The target is a SigE family RNA polymerase sigma factor from Nocardioides, a member of the class of proteins that direct bacterial RNA polymerase to promoters. The site is a mostly helical surface where aromatic and aliphatic side chains lie between acidic patches.

Target sequence: MTTRRDQEFEEFVLAAWPRLRRAAYLLAHDSHDAEDLVQTALTRSYARWSAVRKEGAYSYVHRALVNAYIDTTRRRRPVPVEHVPERATDDDDTFEDRSELVDLLARLTPRERSIIVYRYYLDTPEKEVAERLGVAPGTVRSTASRALARVRADQERNPR

Starting minibinder, 90 residues: SPIRILFRLWERPSDRSFVRNAGTYVEILKEELEEMEEEEGEELSEEEEEYIEDLRRLIELLRAARNDPEARAKAREFMRRYAEAEEAAQ

Predicted structure:
């Protein structure tokens, strides 16, 4: 029997899926990892869905998405025993249309990328980001400003 | 049902995704089972009794599935059949 909770969740997923996949791809830089992040975020959000207000649903799930990404970076990964496979080809062309933006973010240092994720996707105040990263708040601001400027410059070279 | 929702979230399952989410799947299904057993008032229909039994069976499969590829395949197949039957009934 389908409940109202389940119907609301399914409607949300259908509406938000493309945006969530794009956000996950910008974090993970890999189609399969991005899909895994979205699945984790949605699963965790479903577990708490009764407490999630409709007006804040996307923000809630987006925060779960970034938290899922952070969890993957905190665990000490085992040393790979084999070669890493070549990135598999996906038939999801929409997801890969942003490969230039993803490539730009991949060129950022881990600190720069973390700052963009906290500031852009999590709306975290500069002071809090500075505390979490162990840098001065001015460093957070200048780093974010320069990283965003490079992203904008690359988009102008490919106007659309 | 939660079985259908969780299957659709696992629609393209990878072993990495399943291992990451298996504990949460079990938590969600246990909550559903507890709600069915605690708040049902009294008389359960035959369909509700089957559903409760299916939840118990699936929870056991999912607990085994993190470390047992055969249990994992059985859990995925169980969830798929359940989801397809539910969708066919609309």
């Amino acid at each position: 029997m389908t409940t109202r909770r389940d119907q609301e969740f399914e409607e949300f997923v259908l509406a938000a899926w493309p945006r969530l996949r794009r956000a996950a791809y910008l974090l993970a830089h890999d189609s399969h990892d991005a899909e895994d992040l979205v699945q984790t975020a949605l699963t965790r959000s479903y577990a708490r869905w009764s407490a999630v207000r409709k007006e804040g649903a996307y923000s809630y799930v987006h925060r779960a998405l970034v938290n899922a990404y952070i969890d993957t970076t905190r665990r000490r990964r085992p040393v790979p025993v084999e070669h890493v496979p070549e990135r598999a080809t996906d038939d999801d062309d929409t997801f890969e249309d942003r490969s230039e933006l993803v490539d730009l973010l991949a060129r950022l240092t881990p600190r720069e990328r973390s700052i963009i994720v906290y500031r852009y996707y999590l709306d975290t105040p500069e002071k809090e980001v500075a505390e979490r990263l162990g840098v001065a708040p001015g460093t957070v601001r200048s780093t974010a400003s320069r990283a965003l400027a490079r992203v904008r410059a690359d988009q102008e070279r490919n106007p659309r | 049902s939660p079985i259908r929702i969780l299957f659709r979230l696992w629609e393209r399952p990878s072993d990495r995704s399943f291992v990451r989410n298996a504990g949460t799947y079990v938590e969600i299904l246990k909550e559903e089972l507890e709600e069915m057993e605690e708040e049902e008032g009294e008389e359960l229909s035959e369909e509700e009794e089957e559903y409760i039994e299916d939840l118990r069976r699936l929870i056991e499969l999912l607990r085994a599935a993190r470390n047992d590829p055969e249990a994992r395949a059985k859990a995925r197949e169980f969830m798929r059949r359940y989801a397809e039957a539910e969708e066919a009934a609309q």

At the outset, the binder's first helix lies against target Asp6, Phe9, Glu10 and Leu42, and its second runs along the target from Asp33 to Ala47. Each step mutates the best design so far, which we call the template. All structures and binding effects here are computed, and would need experiments to confirm them.

## Step 1: L9N

Binder Leu9, in helix 1, rests against target Phe9, Leu42 and Thr43, with a backbone hydrogen bond to Gln39. L9N probably leaves the binder holding the target about as tightly, so the template stays. Asn9 has no stable contact, but binder Leu6 now meets target Thr43 and binder Trp10 meets target Trp17, which may compensate.

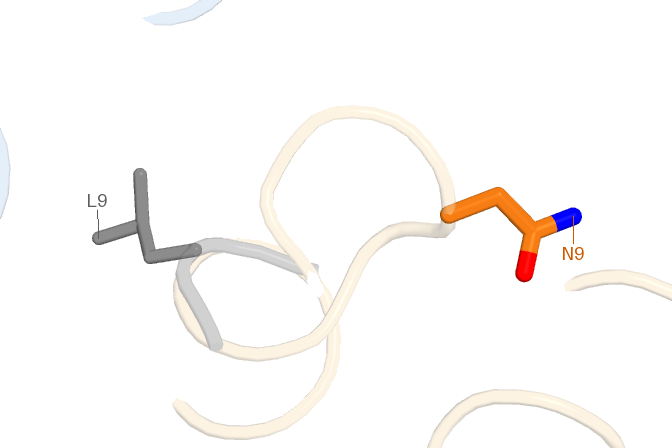
L9N, with the old binder overlaid on the new pose, the old side chain gray and the new one orange; target residues, blue elsewhere, are too distant to draw. Throughout, dashed lines are the polar contacts of just the one model drawn; only those that persist from model to model count as bonds in the text.

## Step 2: R12T and E86G

Binder Arg12, in helix 1, has no persistent partner here, and Glu86, in helix 4, only grazes target Met1. Swap in R12T and E86G and the predicted binding ends up weaker, so neither is kept. The variant cannot be placed reliably on the target, and we cannot separate the effects of the two mutations.

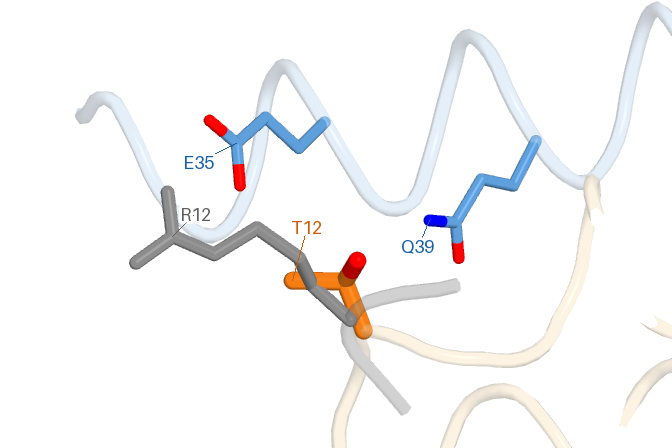
R12T, with target Glu35 and Gln39.

## Step 3: Y25L and E32D

Both mutations fall in binder helix 2, where Tyr25 leans on target Thr43 and Glu32 makes no lasting contact. The computed verdict on the pair is poorer binding, and both are dropped. Leu25 hardly reaches Thr43, and binder Arg16 loses its salt bridge to target Asp36. Binder Trp10 picks up target Gln39 and Thr43, and binder Ser17 hydrogen-bonds to Asp36. Losing the aromatic ring is a plausible cause, though E32D may contribute.

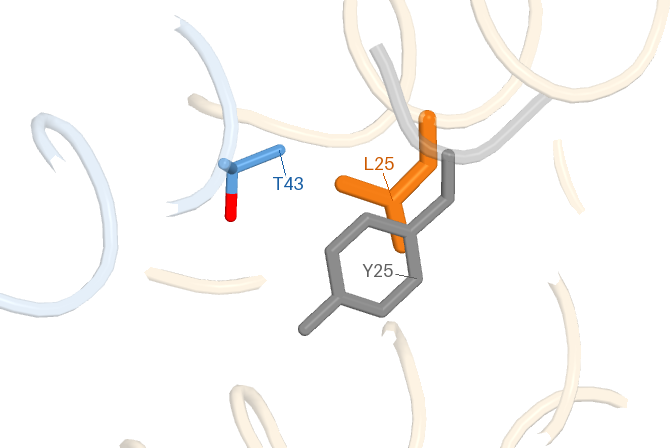
Y25L, with target Thr43.

## Step 4: S17A and R63K

Binder Ser17, in helix 2, brushes target Asp36 and Gln39, while Arg63, in helix 3, has no regular contact. With S17A and R63K, the binder is a stronger predicted hit and becomes the template. Ala17 settles against Asp36, and Lys63 stays unengaged. Alanine favors a helix and may fit this close approach better, but neither mutation is tested alone.

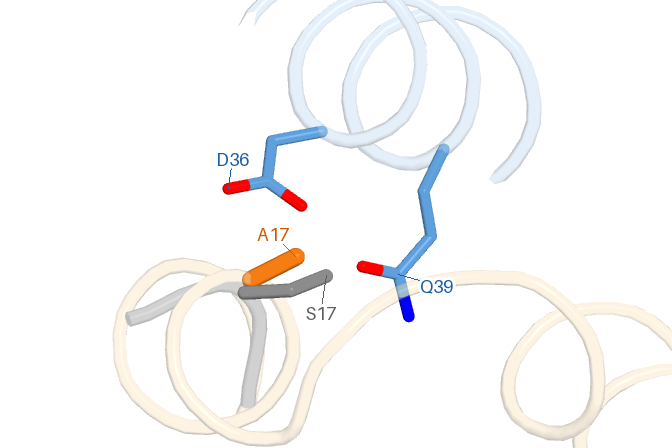
S17A, with target Asp36 and Gln39.

## Step 5: R8E

Binder Arg8, in helix 1, has no consistent contact with the target. R8E probably leaves the binder holding on less tightly, and arginine stays. Glu8 sits close to target Glu10, and binder Ser14 loses a hydrogen bond to target Asp36. Repulsion between the carboxylates is the likely reason: charge can matter even at a position without a direct partner.

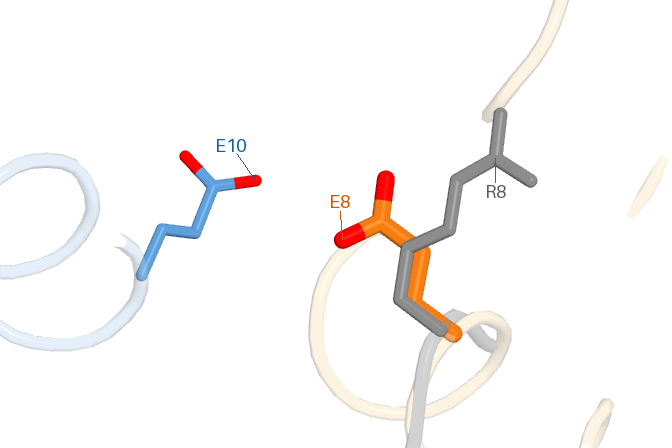
R8E, with target Glu10.

## Step 6: P13L

Binder Pro13, in the loop between helices 1 and 2, lies against target Gln39. Put in P13L and the model gives a stronger binder, our new template. Leu13 keeps the Gln39 contact, binder Leu9 gains packing against target Thr43, and binder Tyr25 gives up a hydrogen bond to Gln39. Releasing proline's backbone constraint may let the loop and neighboring helix seat better.

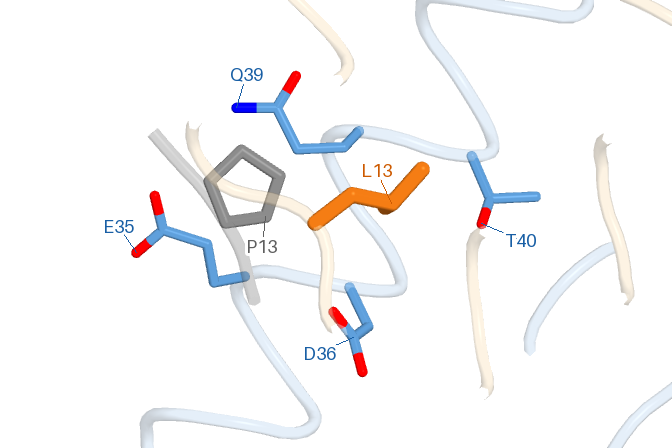
P13L, with target Glu35, Asp36, Gln39 and Thr40.

## Step 7: R12H

In this template, binder Arg12 lies along target Glu35 and Gln39 and forms a salt bridge with Glu35. The bottom line on R12H is poorer predicted binding, so it is discarded. His12 holds none of those contacts, although binder Tyr25 recovers its hydrogen bond to Gln39. Histidine, shorter and mostly neutral, presumably cannot replace arginine's reach and charge.

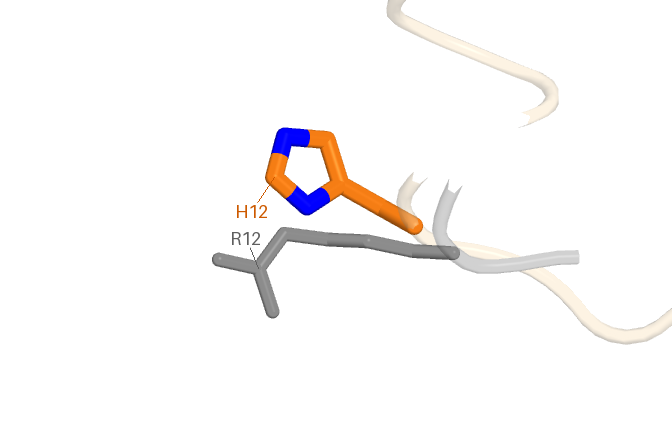
R12H, with the old binder overlaid on the new pose and no target residue near enough to draw.

## Step 8: I5T

Binder Ile5, in helix 1, nestles among target Asp6, Phe9, Glu10 and Tyr46. The binder with I5T is predicted to be a far weaker hit than the template, which stands. Thr5 still touches both aromatic residues and hydrogen-bonds to Glu10, but no longer packs against Asp6 or Glu10. Binder Leu9 also leaves target Thr43, and binder Ser14 loses its hydrogen bonds to target Asp36. A new polar bond apparently cannot repay the lost hydrophobic bulk.

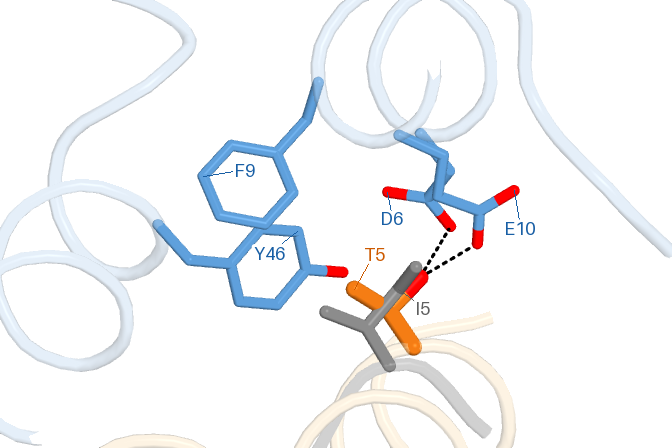
I5T, with target Asp6, Phe9, Glu10 and Tyr46.

## Step 9: Y25M

Binder Tyr25, resting on target Thr43, now changes alone. Y25M probably leaves the binder much less tightly bound, and is not kept. Met25 finds no stable partner. In helix 1, binder Ser1 and Ile5 lose target Asp6 and binder Arg4 loses its salt bridge to target Glu10, while binder Pro2 and Leu6 gain packing. Since leucine also makes little contact at position 25, the broad, rigid ring may be what braces the binder here.

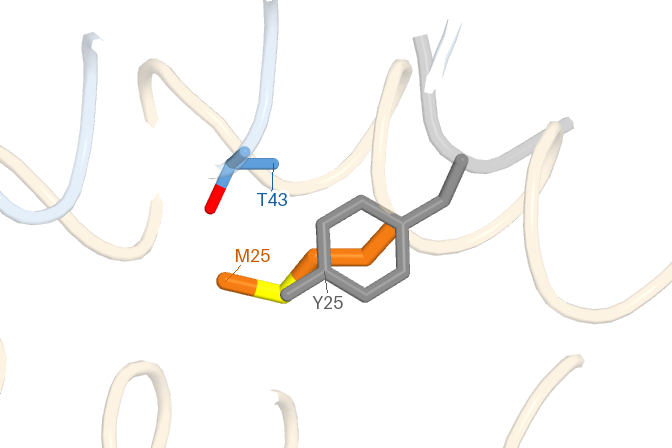
Y25M, with target Thr43.

## Step 10: E86I

Binder Glu86, in helix 4, has no sustained target contact in this template. Swap in E86I and the binder comes out far weaker in the prediction, so glutamate remains. No reliable placement emerges, as with the earlier pair containing E86G. The contacts do not explain this sensitivity.

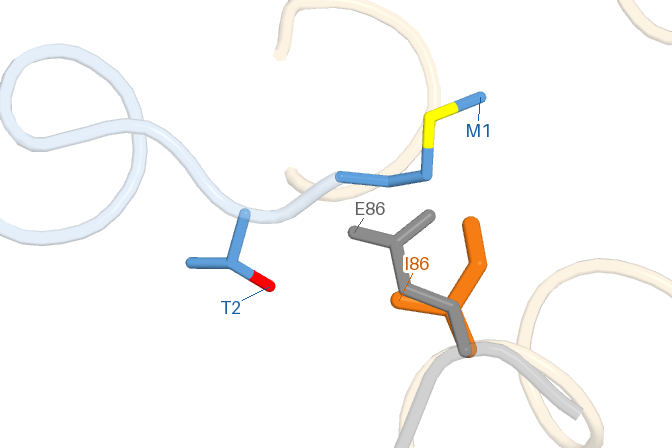
E86I, with the variant overlaid on the earlier design's pose, beside target Met1 and Thr2.

## Step 11: S14Q

Binder Ser14, in the loop, holds target Asp36 through backbone and side-chain hydrogen bonds. The modelled result of S14Q is much poorer binding, and the template is unchanged. Gln14 only skims target His32 and Glu35, and the binder shifts. Its Leu13 reaches target Trp17, its Asn21 and Tyr25 engage target Gln39, and its Leu9 leaves target Thr43. Glutamine is probably too long to reproduce serine's close grip on Asp36.

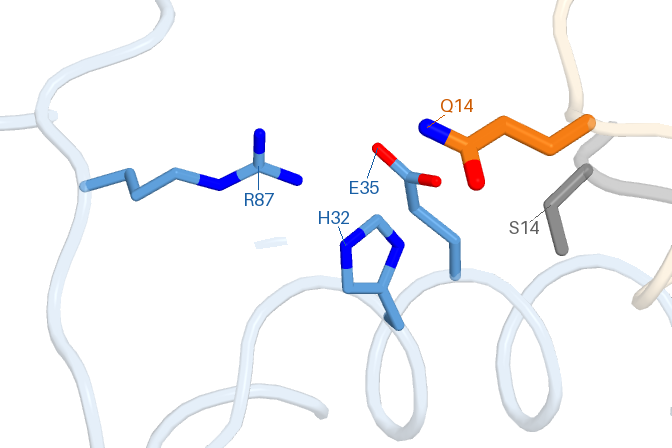
S14Q, with the old binder overlaid on the new pose, beside target His32, Glu35 and Arg87.

## Step 12: E31D

Binder Glu31, in helix 2, makes only glancing contact with target Ala47. With E31D, the binder is a comparable predicted hit, and the template stays. The shorter Asp31 has no lasting contact, suggesting that this edge position contributes little.

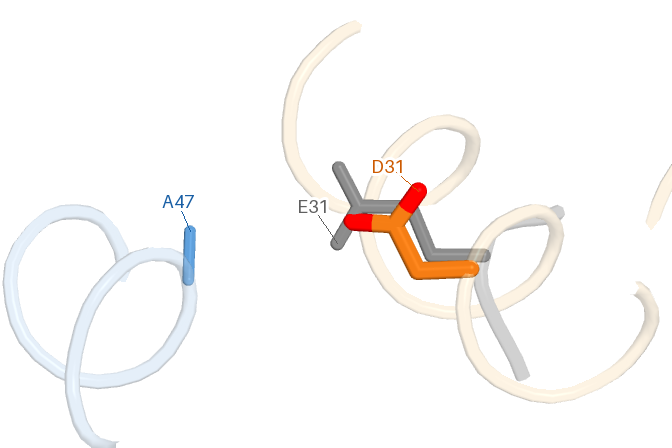
E31D, with target Ala47.

## Step 13: N21H

Binder Asn21, in helix 2, sits against target Thr40 and hydrogen-bonds to it. N21H is expected to leave the binder far less tightly bound, so it is dropped. His21 preserves both interactions, but binder Ser14 and Ala17 lose their hold on target Asp36. The larger ring may lever the adjacent loop away, so preserving local contacts need not preserve the interface.

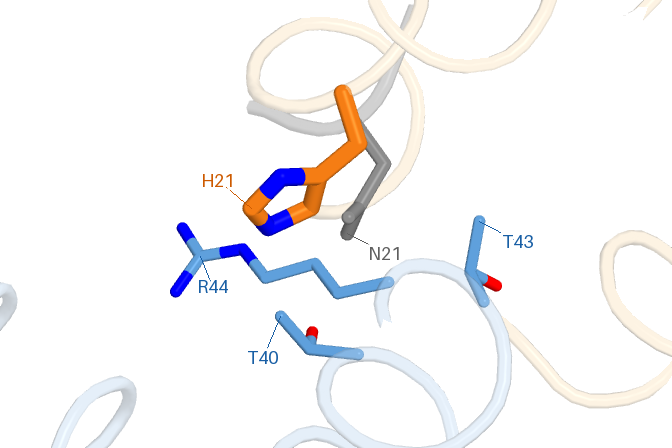
N21H, with target Thr40, Thr43 and Arg44.

## Step 14: R4H

Binder Arg4, in helix 1, forms a salt bridge with target Glu10. Introduce R4H and we get a weaker predicted binder, so arginine is retained. His4 scarcely reaches Glu10, and the missing charge pair is the simplest explanation.

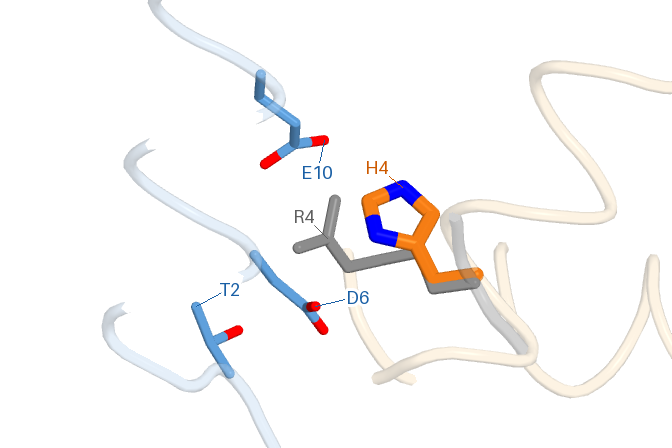
R4H, with target Thr2, Asp6 and Glu10.

## Step 15: L13M

Binder Leu13, the loop residue introduced in step 6, presses against target Gln39. The bottom line on L13M is improved binding in the model, and this becomes the template. Met13 touches the same residue, with no contacts gained or lost elsewhere. Its flexible, unbranched chain may fit more snugly, but the contacts alone do not account for the gain.

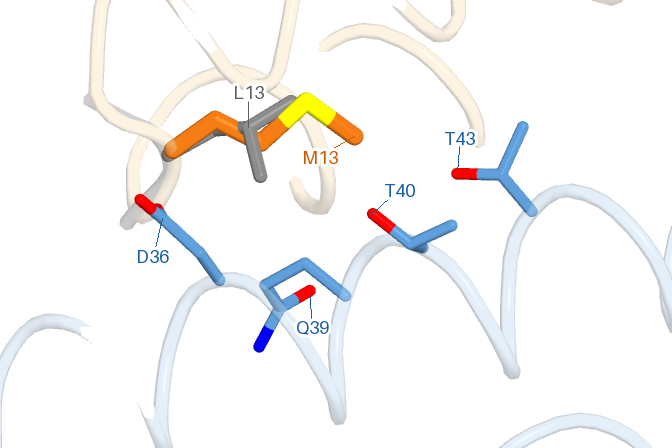
L13M, with target Asp36, Gln39, Thr40 and Thr43.

## Step 16: L9Y and Q90L

Binder Leu9 lies on target Leu42 and Thr43, and the binder's C-terminal Gln90 hydrogen-bonds to target Thr2. With L9Y and Q90L, the binder is computed to be a far weaker hit, and neither is kept. Tyr9 contacts target Val13 and Leu42, with a backbone hydrogen bond to Gln39, while Leu90 lets go. Binder Ser1, Arg12 and Asn21 lose contacts with target Met1, Gln39 and Thr43, respectively. Tyrosine may crowd a position that tolerated the smaller asparagine, but the lost terminal hydrogen bond could also matter.

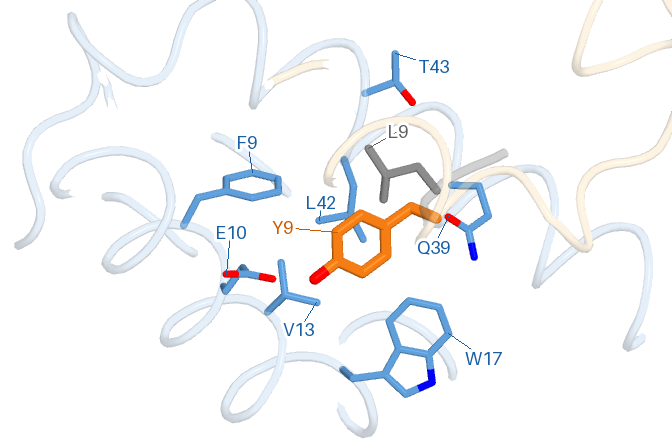
L9Y, with target Phe9, Glu10, Val13, Trp17, Gln39, Leu42 and Thr43.

## Step 17: R12N

Binder Arg12 now spans target Trp17, Glu35 and Gln39, retaining its salt bridge to Glu35. R12N probably loosens binding, and the template stands. Asn12 still touches Glu35 and Gln39 but loses Trp17 and the salt bridge. As with histidine, length and positive charge seem to be what is missing.

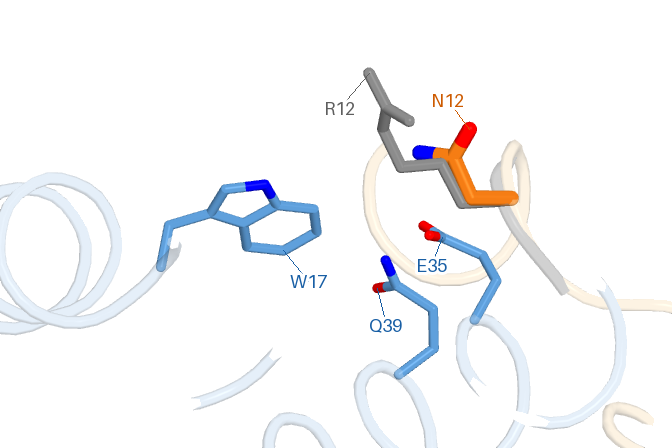
R12N, with target Trp17, Glu35 and Gln39.

## The final design and what the target wants

The best design is the template from step 15, carrying S17A, R63K and P13M, the last reached by way of leucine. It is predicted to bind far better than the start, with a confidently modelled interface.

Final sequence: SPIRILFRLWERMSDRAFVRNAGTYVEILKEELEEMEEEEGEELSEEEEEYIEDLRRLIELLKAARNDPEARAKAREFMRRYAEAEEAAQ

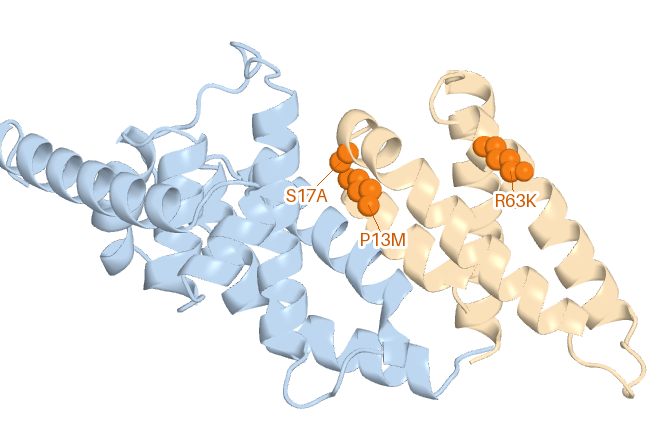
The final complex, with the target pale blue, the binder pale orange and side chains that differ from the start as orange spheres.

The predictions favor a hydrophobic center flanked by partners for the target's acidic residues. In that center, binder Ile5 supplies nonpolar bulk against target Phe9 and Tyr46, and binder Tyr25 lays an aromatic side chain on target Thr43. Binder Leu9 packs alongside them, though asparagine is tolerated there in the starting design. On the flanks, long positive side chains are preferred, with binder Arg4 and Arg12 pairing with target Glu10 and Glu35, respectively.

Around target Asp36 and Thr40, the models favor compact binder residues: Ser14 and Asn21 for hydrogen bonds, and possibly Ala17, which arrived together with Lys63. Against target Gln39, binder position 13 does best with flexible methionine, followed by leucine and then proline.

The predictions argue against placing negative charge at binder position 8, shortening Arg4 or Arg12, making position 5 small and polar, enlarging positions 14 or 21, or removing the ring at 25. They also favor keeping binder Glu86, for reasons its modest contact with target Met1 does not reveal.